# Design review: an antibody Fv against shikimate kinase

The target is shikimate kinase from Actinomycetota.

Target sequence (residues cited without a prefix): MAPRVILIGPMGSGKTTIGQLVASNLGIAFRDTDHVIEERAGKSVSDIFLEDGEDEFRILEKKVLRDELLSDDTVLALGGGAPISVDAQSALRAIASPVIYLDISLATVAPRIGFNRDRPLLLHNPRGQWQTLMEARRPIYESIADSVIDVNEKSESEIVSLVLEVLK

Starting Fv (heavy chain H: and light chain L:, each numbered sequentially): VH: QVQLVQSGAEVKKPGSSVKVSCKASGGSLNNTIVNWVRQAPGQGLEWMGGIDHNEGTTNYAQKFQGRVTITADKSTSTAYMELSSLRSEDTAVYYCARAPIGEFLSGKILSVWGQGTTVTVSS VL: QSVLTQPPSASGTPGQRVTISCSGSSSNIGSSGVNWYQQLPGTAPKLLIYDDNNRFSGVPDRFSGSKSGTSASLAISGLQSEDEADYYCAAVDSSLGEFVFGGGIKLTVL

The predicted pose of the binder on its target:
């Protein structure tokens, strides 16, 4: 079996919140690849990066994605980096499940994740980092998505309705 | 497990230079800031500077500007710190520590530390 | 002289709760996450707490961090003899553009 719907997009786009609401509306399970990664590792994603490093996180992320794409009828939210590898892109293009990209702007996401309060420190700029990642990732999200939903200036209920409409 | 392994202890004369290495094993320094922190005998921790291991961009504490050079060799997952014009006050343990950068982390958290390298400056 | 101020020492007895303080300013603690490091005698520092209140993997839950304004605290409940160590707060200072450590506090377990 495959997921009923797959949600992609950057950190702060609302994949978890919207995914949970959609799953509740459909009466099916919600799954999140970052949460599954944490379950398998026995520690938070931050602790995986801090202790093991990004390379080890990406290895586990690829395994989790492969498994979750074969799971039962679910609403599946993908971590922001999960769809990026060539193998992940190929799998997501080939899957019959609808892939929905929740598209969010920097202006909308910055207050949600505290970017406004941070200053560039020690060679890094959180606002610039998000923008650089998004510039690299947006073409990938757009190429693998079956539908794009602009989440800016919309309520959660409006976004849920748009997702459910795509699934009809 | 990622470990940082530093080069061995050194005894140096005043006016000379020292270069300490910091090599990752069981992992890499990709997407990290490698920081150098020293500790004189009986004293606290003192940040000297850091390097973005991938891009090679450096930031040095003002106190060490002009005397410290931090470099990276991506092919061997090794960072280096060189301190020139050594004085007796530079006698200390020198640590490297890595701080991951990524969509979850901004490079501010020194999560993995090397074992330290003792540098003794005496005539 | 660090821009982060810690008392030079503290003490407690086994089983007690102790609180270790760190005072800064709006350019550091007030705008940056605060991290806490433990240094046992003769060893490298190790991370205990990151971003004010998150325990690092493997750190006992009797360690906790908090921040209020420009001050941060590390609390150790159920004090044990192995907690005898030096403790450092750390942050980034935006005015200096530098990573800064507090002066450290020696905790003695009586």
């Amino acid at each position: 079996m495959a997921p009923r719907v797959i949600l992609i997009g950057p950190m702060g786009s609302g994949k978890t919140t919207i995914g949970q609401l959609v799953a509740s509306n459909l009466g099916i399970a919600f799954r999140d690849t970052d949460h599954v990664i944490e379950e398998r590792a026995g520690k938070s994603v931050s602790d995986i990066f801090l202790e093991d490093g990004e390379d080890e996180f990406r290895i586990l992320e690829k395994k989790v994605l492969r498994d979750e794409l074969l799971s039962d009828d679910t609403v599946l939210a993908l971590g922001g980096g999960a769809p990026i590898s060539v193998d992940a892109q190929s799998a997501l293009r080939a899957i019959a499940s609808p892939v929905i990209y929740l598209d969010i702007s920097l202006a909308t996401v910055a207050p949600r994740i505290g970017f406004n309060r941070d200053r560039p420190l020690l060679l890094h700029n959180p606002r610039g980092q998000w923008q650089t990642l998004m510039e690299a990732r947006r073409p990938i999200y757009e190429s693998i998505a079956d539908s794009v939903i602009d989440v800016n200036e919309k309520s959660e209920s409006e976004i849920v309705s748009l997702v459910l409409e795509v699934l009809k | 497990q990622v470990q940082l392994v530093q080069s061995g202890a050194e005894v140096k004369k005043p006016g000379s230079s020292v270069k300490v290495s910091c090599k990752a094993s069981g992992g890499s320094l990709n997407n990290t800031i490698v920081n150098w922190v020293r500790q004189a005998p009986g004293q606290g921790l003192e940040w000297m500077g850091g390097i973005d291991h991938n891009e090679g961009t450096t930031n040095y504490a003002q106190k060490f500007q002009g005397r410290v050079t931090i470099t990276a060799d991506k092919s061997t997952s090794t960072a280096y710190m060189e301190l020139s014009s050594l004085r007796s006050e530079d006698t200390a343990v020198y640590y490297c520590a890595r701080a991951p950068i990524g969509e979850f982390l901004s490079g501010k958290i020194l999560s993995v530390w090397g074992q330290g390298t003792t540098v003794t400056v005496s005539s | 002289q660090s821009v982060l101020t810690q008392p030079p020492s503290a003490s407690g007895t086994p089983g007690q709760r102790v609180t270790i303080s760190c005072s800064g300013s709006s350019s550091n603690i007030g705008s940056s996450g605060v991290n806490w490091y433990q240094q046992l005698p003769g060893t490298a520092p190790k991370l205990l707490i990151y971003d004010d209140n998150n325990r690092f993997s493997g750190v006992p839950d009797r360690f906790s961090g908090s921040k209020s304004g420009t001050s941060a605290s590390l609390a150790i409940s159920g004090l044990q003899s192995e907690d005898e160590a030096d403790y450092y707060c750390a942050a980034v200072d935006s005015s200096l553009g530098e990573f800064v450590f507090g002066g450290g506090i020696k905790l003695t377990v009586l």

Nothing here comes from experiment; all structures and binding effects are computational predictions.

## Mutant 1

The variant with H:phenylalanine 104 to tryptophan and L:serine 57 to arginine is predicted to be strongly affinity-lowering, so the starting design remains the running best. In CDR-H3, the larger ring keeps the target's Val45 and Phe49 but trades Phe57 for Asp34. In CDR-L2, L:Arg57 turns a hydrogen bond to Glu51 into a salt bridge, yet approaches the positive Lys43. Poor ring fit or repulsion could be responsible.

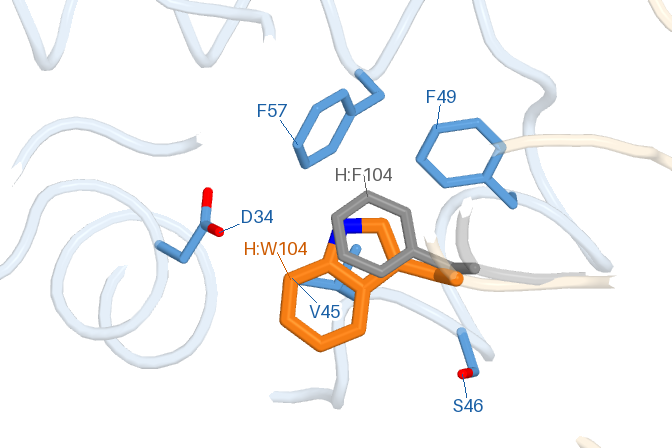
H:phenylalanine 104 (gray, old) to tryptophan (orange, new), with target residues including Asp34, Val45, Phe49 and Phe57 in blue. In every panel, a dashed line is a polar contact in that particular model; the description keeps to bonds found in a majority of the models.

## Mutant 2

When H:serine 28 to glutamine and H:serine 111 to histidine are modeled, the complex is destabilized. In CDR-H3, histidine reproduces serine's packing and hydrogen bond at Leu50. In CDR-H1, glutamine gives up a marginal contact with Asp55, and nearby H:Asn31 loses its hydrogen bond to Glu54, which may contribute.

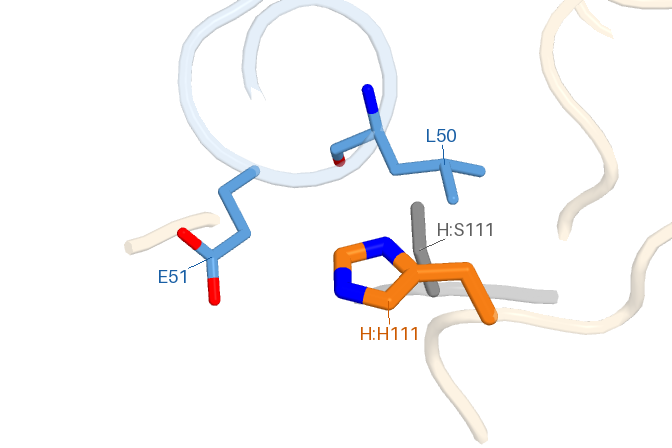
H:serine 111 to histidine, beside Leu50 and Glu51.

## Mutant 3

With H:lysine 108 to leucine and L:serine 94 to lysine introduced, predicted affinity holds steady, and neither is kept. The CDR-H3 leucine grazes Leu123, much as the lysine grazes Asp118. In CDR-L3, L:Lys94 shifts contact from Arg119 to Asp118 without forming a salt bridge.

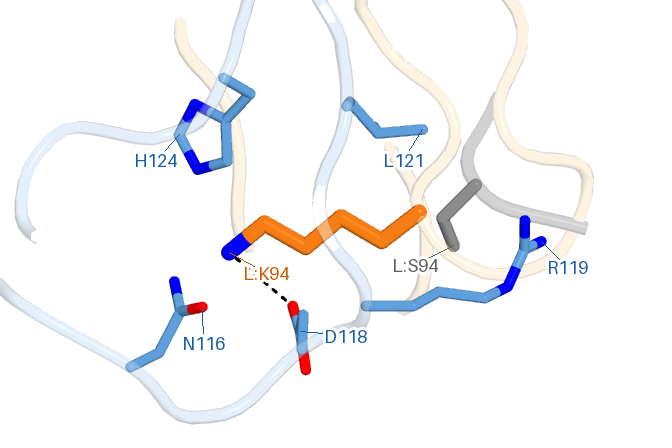
L:serine 94 to lysine, near Asp118 and Arg119.

## Mutant 4

Once H:arginine 98 to lysine and L:serine 57 to aspartate are made, the binder is expected to grip about as tightly as the running best, which stays. The CDR-H3 lysine loses only glancing contacts. L:Asp57 meets Lys43 and bonds to Asp47 through its own backbone, but repulsion from Asp47 and Glu51 may cancel any benefit.

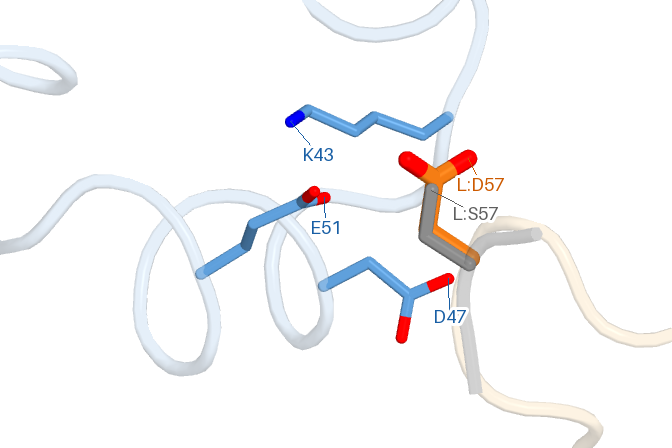
L:serine 57 to aspartate, among Lys43, Asp47 and Glu51.

## Mutant 5

The binder bearing H:glycine 102 to serine and H:lysine 108 to tryptophan is predicted to outperform the running best, and both CDR-H3 replacements carry forward. H:Ser102 exchanges a backbone hydrogen bond to Gln129 for contact with Phe49. Where lysine only skims Asp118, H:Trp108 lies against Leu123 and His124. Its broad ring plausibly buries more of this loop, though either replacement could supply the gain.

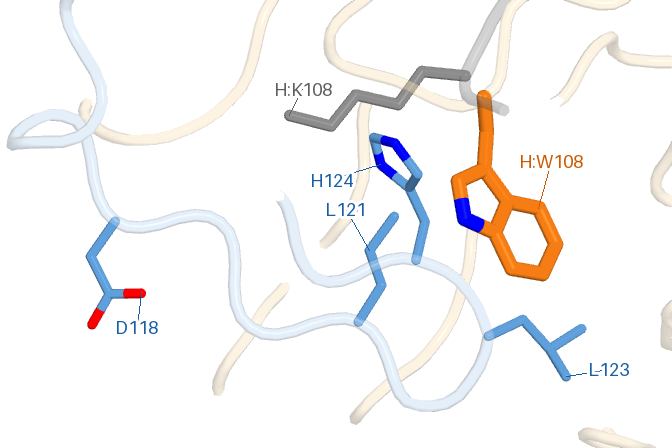
H:lysine 108 to tryptophan, with Asp118, Leu121, Leu123 and His124.

## Mutant 6

For predicted binding, H:isoleucine 109 to phenylalanine with H:serine 111 to tryptophan is very harmful. Both CDR-H3 positions still touch Leu50, but L:Tyr50 loses Ser46 and H:Ser106 loses its backbone hydrogen bond to His124. Two added rings around one leucine may crowd their neighbors out of place.

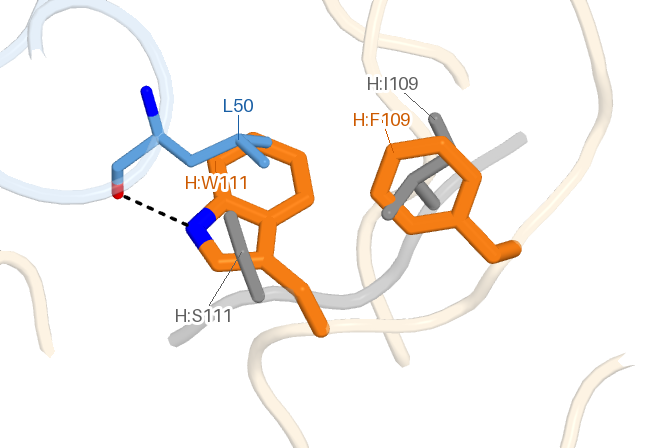
H:isoleucine 109 to phenylalanine and H:serine 111 to tryptophan, around Leu50.

## Mutant 7

The variant with H:serine 28 to tryptophan and H:threonine 58 to proline is computed to be affinity-lowering. Tryptophan rests on Gly53 in place of serine's hydrogen bond to Asp55. In CDR-H2, proline loses a faint contact with Leu123, and adjacent H:Thr57 leaves that residue too. Bulk at the first site or backbone restriction at the second may be the cause.

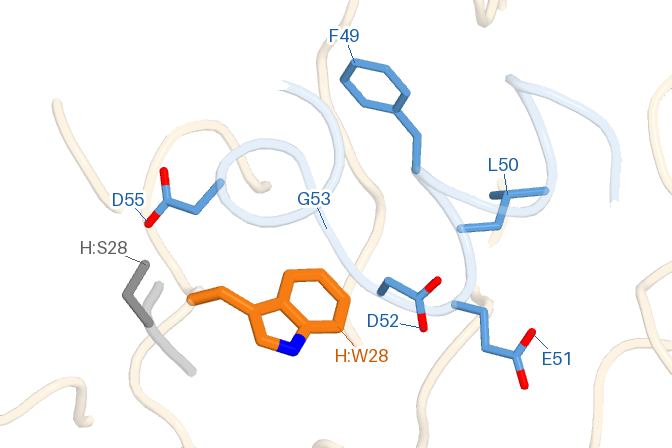
H:serine 28 to tryptophan, near Gly53 and Asp55.

## Mutant 8

When H:glutamate 103 to tyrosine and H:serine 106 to aspartate are modeled, the stability of the complex is essentially unaffected, and neither is adopted. Tyrosine gives up salt bridges to Arg58 and Arg137 while adding packing against Phe115 and Trp130. Further along CDR-H3, aspartate swaps a backbone hydrogen bond to His124 for a salt bridge to Arg119. Gains and losses appear to balance.

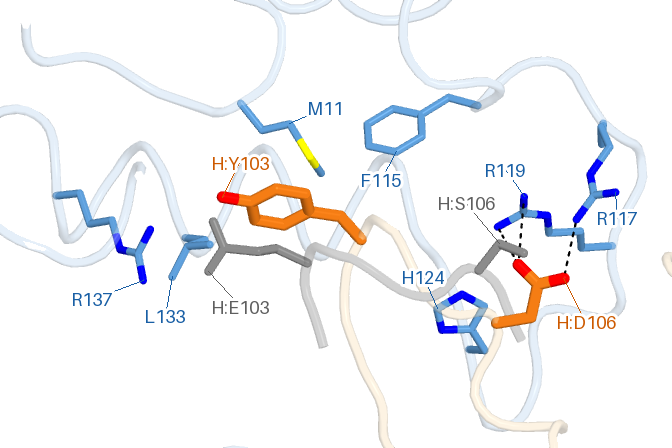
H:glutamate 103 to tyrosine and H:serine 106 to aspartate, with Phe115, Arg119, His124 and Arg137.

## Mutant 9

With H:asparagine 30 to tyrosine and H:isoleucine 51 to glycine introduced, computed affinity holds steady, and the running best stands. The first position, in CDR-H1, stays at the fringe of Asp55, and the second, in CDR-H2, at the fringe of Leu123. Both probably lie too far out to matter much.

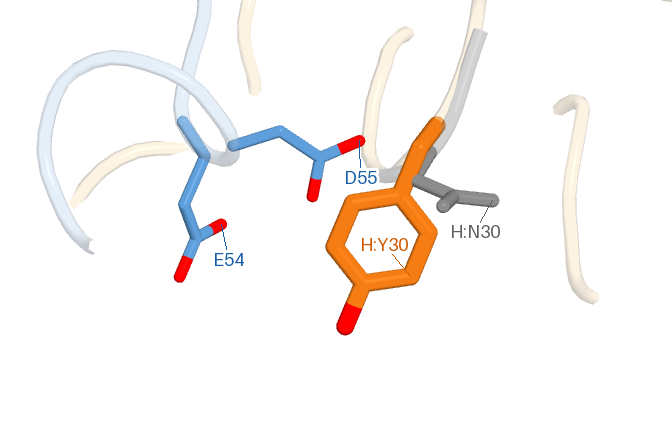
H:asparagine 30 to tyrosine, near Glu54 and Asp55.

## Mutant 10

Once L:phenylalanine 56 to leucine and L:serine 94 to aspartate are made, the binder is expected to grip more tightly, and it becomes the running best. In CDR-L2, leucine keeps Leu50 and Glu51 and adds Asp47. L:Asp94 forms a salt bridge with Arg119, where serine has no stable partner. H:Arg98 also gains hydrogen bonds to the backbone of Phe49 and Leu50, so closer seating and charge pairing may both help.

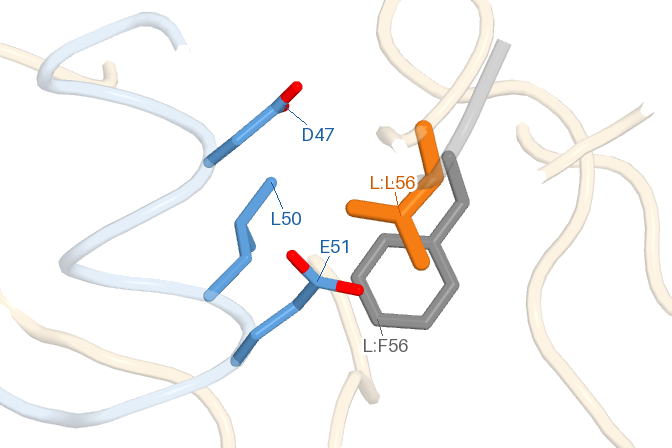
L:phenylalanine 56 to leucine, beside Asp47, Leu50 and Glu51.

## Mutant 11

The binder bearing H:serine 28 to glycine is predicted to perform like the running best, so serine stays. Its hydrogen bond to Asp55 disappears, as does the salt bridge from L:Asp94 to Arg119, while H:Val2 picks up Glu51 and Asp52. The Asp55 bond seems dispensable or easily offset.

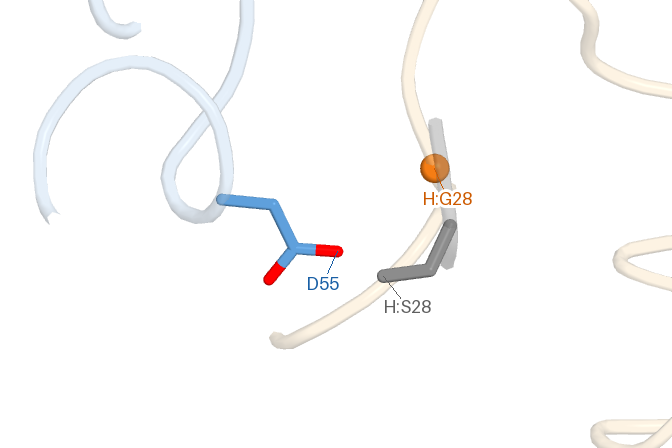
H:serine 28 to glycine, next to Asp55.

## Mutant 12

For modeled binding, H:glycine 107 to threonine with L:serine 31 to arginine is harmful. Threonine loses a slight contact with His124, and the CDR-L1 backbone hydrogen bond moves from Arg119 to Arg117. These contacts explain little; CDR-H3 may need glycine's flexibility, or this arginine-bearing target loop may disfavor another positive charge.

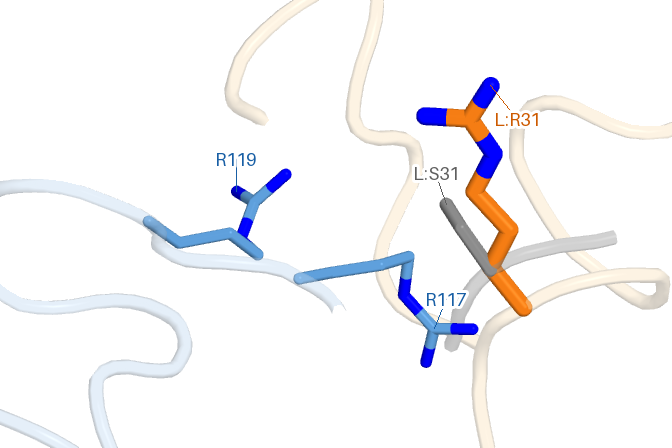
L:serine 31 to arginine, near Arg117 and Arg119.

## Mutant 13

The variant with H:serine 102 to glycine and L:glycine 97 to lysine is predicted to be affinity-lowering. Restoring glycine nearly removes that position's contact with Phe49, while H:Glu103 loses Leu133 and H:Phe104 loses Met11 and Asp34. The CDR-L3 lysine brushes Pro120 instead of Leu121 and Leu122. Serine may help position CDR-H3, although the lysine could share the blame.

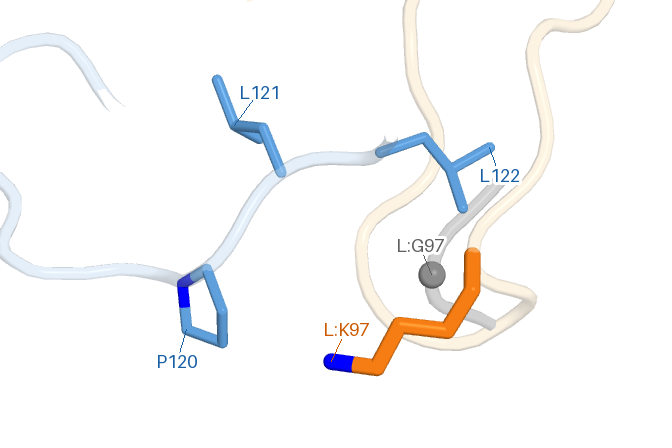
L:glycine 97 to lysine, near Pro120, Leu121 and Leu122.

## Mutant 14

When H:phenylalanine 104 to tyrosine is modeled, the complex is stabilized, giving a new running best. The ring keeps its place among Met11, Asp34, Val45, Phe49 and Phe57 and gains a hydrogen bond to Asp34. This replacement is made alone, so the credit is clear. Its hydroxyl probably satisfies the carboxylate bordering an otherwise hydrophobic pocket, without sacrificing Phe57 as tryptophan does.

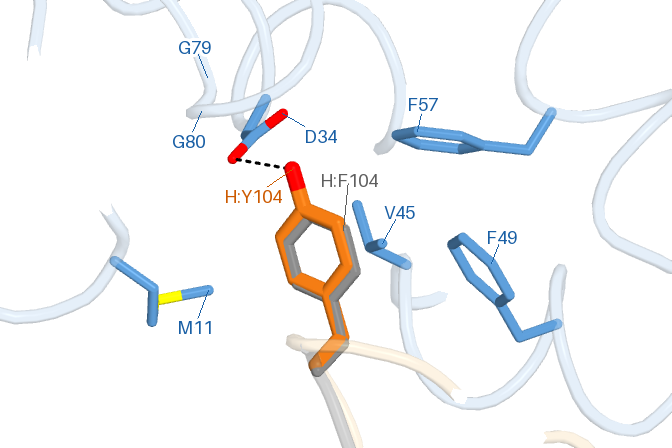
H:phenylalanine 104 to tyrosine, among Met11, Asp34, Val45, Phe49 and Phe57.

## Mutant 15

With L:leucine 56 to phenylalanine and L:aspartate 94 to serine introduced, predicted affinity falls. This reversal of mutant 10 removes leucine's contact with Asp47 and the hydrogen bonds from H:Arg98 to the target backbone. Aspartate and serine both touch Arg119 here without a salt bridge, which hints that the leucine matters but does not isolate it.

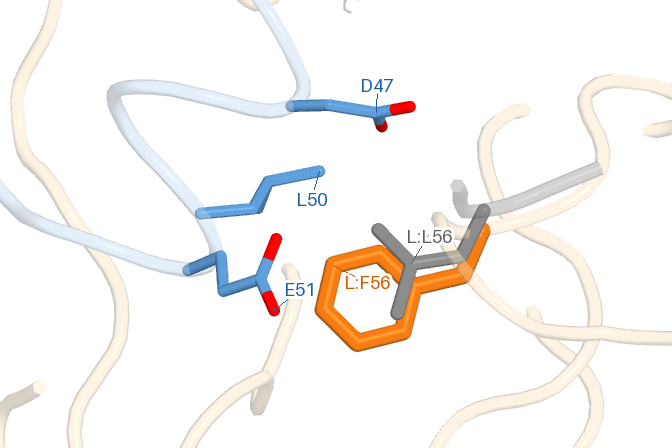
L:leucine 56 to phenylalanine, beside Asp47, Leu50 and Glu51.

## Mutant 16

Once H:serine 102 to methionine and L:serine 32 to glutamine are made, the binder is expected to grip far more loosely than the running best. Methionine reaches Leu50 as well as Phe49, and the CDR-L1 glutamine adds a hydrogen bond to Arg119. However, H:Glu103 loses its salt bridge to Arg58 and H:Tyr104 its packing against Asp34, suggesting that the longer side chains displace more valuable contacts.

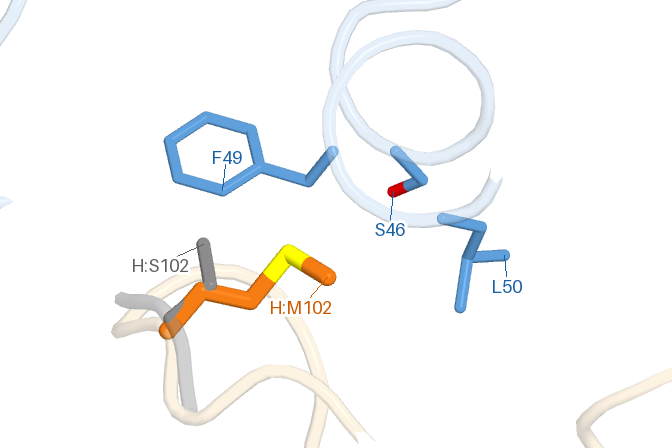
H:serine 102 to methionine, near Ser46, Phe49 and Leu50.

## Mutant 17

The binder bearing H:glutamate 103 to tyrosine and L:serine 31 to aspartate is predicted to underperform the running best by a wide margin. L:Asp31 turns a faint contact with Arg117 into a salt bridge, but tyrosine again forfeits those to Arg58 and Arg137. Unlike mutant 8, this one lacks H:Asp106 and the tyrosine's contacts with Phe115 and Trp130, perhaps leaving the loss uncompensated.

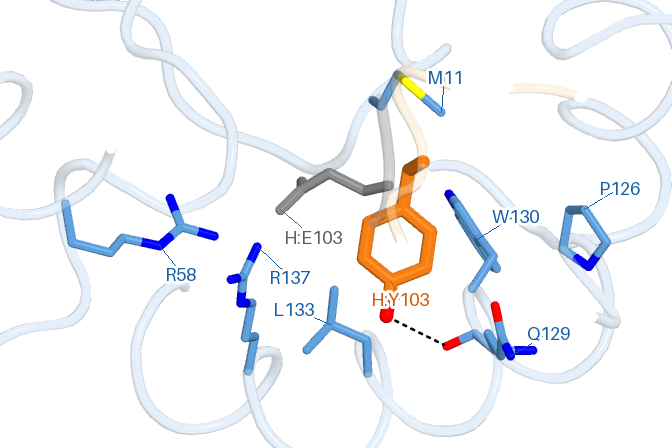
H:glutamate 103 to tyrosine, with Met11, Arg58, Leu133 and Arg137.

## The best design

Mutant 14 is the overall best and is predicted to bind far better than the start. It carries H:Ser102, H:Tyr104, H:Trp108, L:Leu56 and L:Asp94.

Final sequence: VH: QVQLVQSGAEVKKPGSSVKVSCKASGGSLNNTIVNWVRQAPGQGLEWMGGIDHNEGTTNYAQKFQGRVTITADKSTSTAYMELSSLRSEDTAVYYCARAPISEYLSGWILSVWGQGTTVTVSS VL: QSVLTQPPSASGTPGQRVTISCSGSSSNIGSSGVNWYQQLPGTAPKLLIYDDNNRLSGVPDRFSGSKSGTSASLAISGLQSEDEADYYCAAVDDSLGEFVFGGGIKLTVL

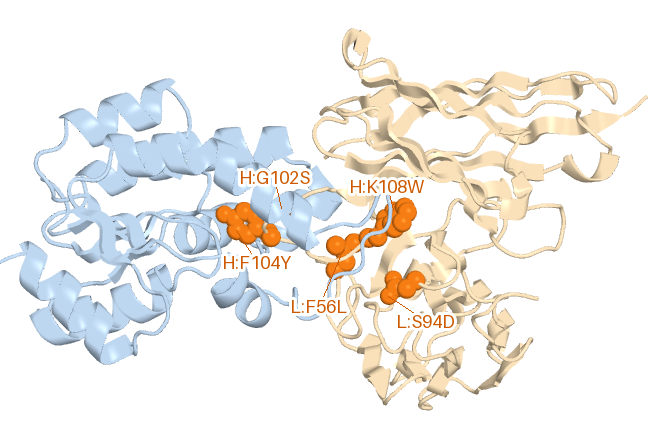
The final complex, with the target pale blue, the binder pale orange and side chains that differ from the start as orange spheres.

## What this target wants

The predictions favor an interface led by CDR-H3. The clearest preference is H:Tyr104, an aromatic ring that fills the pocket beside Phe49 and hydrogen-bonds to Asp34. Around it, they favor acidic H:Glu103 facing Arg58 and Arg137, small H:Ser102 against Phe49, and broad H:Trp108 over Leu123 and His124. On the light chain, they favor aliphatic L:Leu56 by Leu50 together with L:Asp94 near Arg119, though that salt bridge comes and goes. Apart from H:Tyr104, these preferences rest on paired replacements.

With the same caveat, the predictions argue against tryptophan at H:104, a long side chain at H:102, bulk at H:28, and rings at H:109 and H:111. Added positive charge on the light chain brings no predicted gain in any mutant tried. Above all, they favor keeping H:Glu103 and H:Tyr104 seated over collecting new contacts at the edge.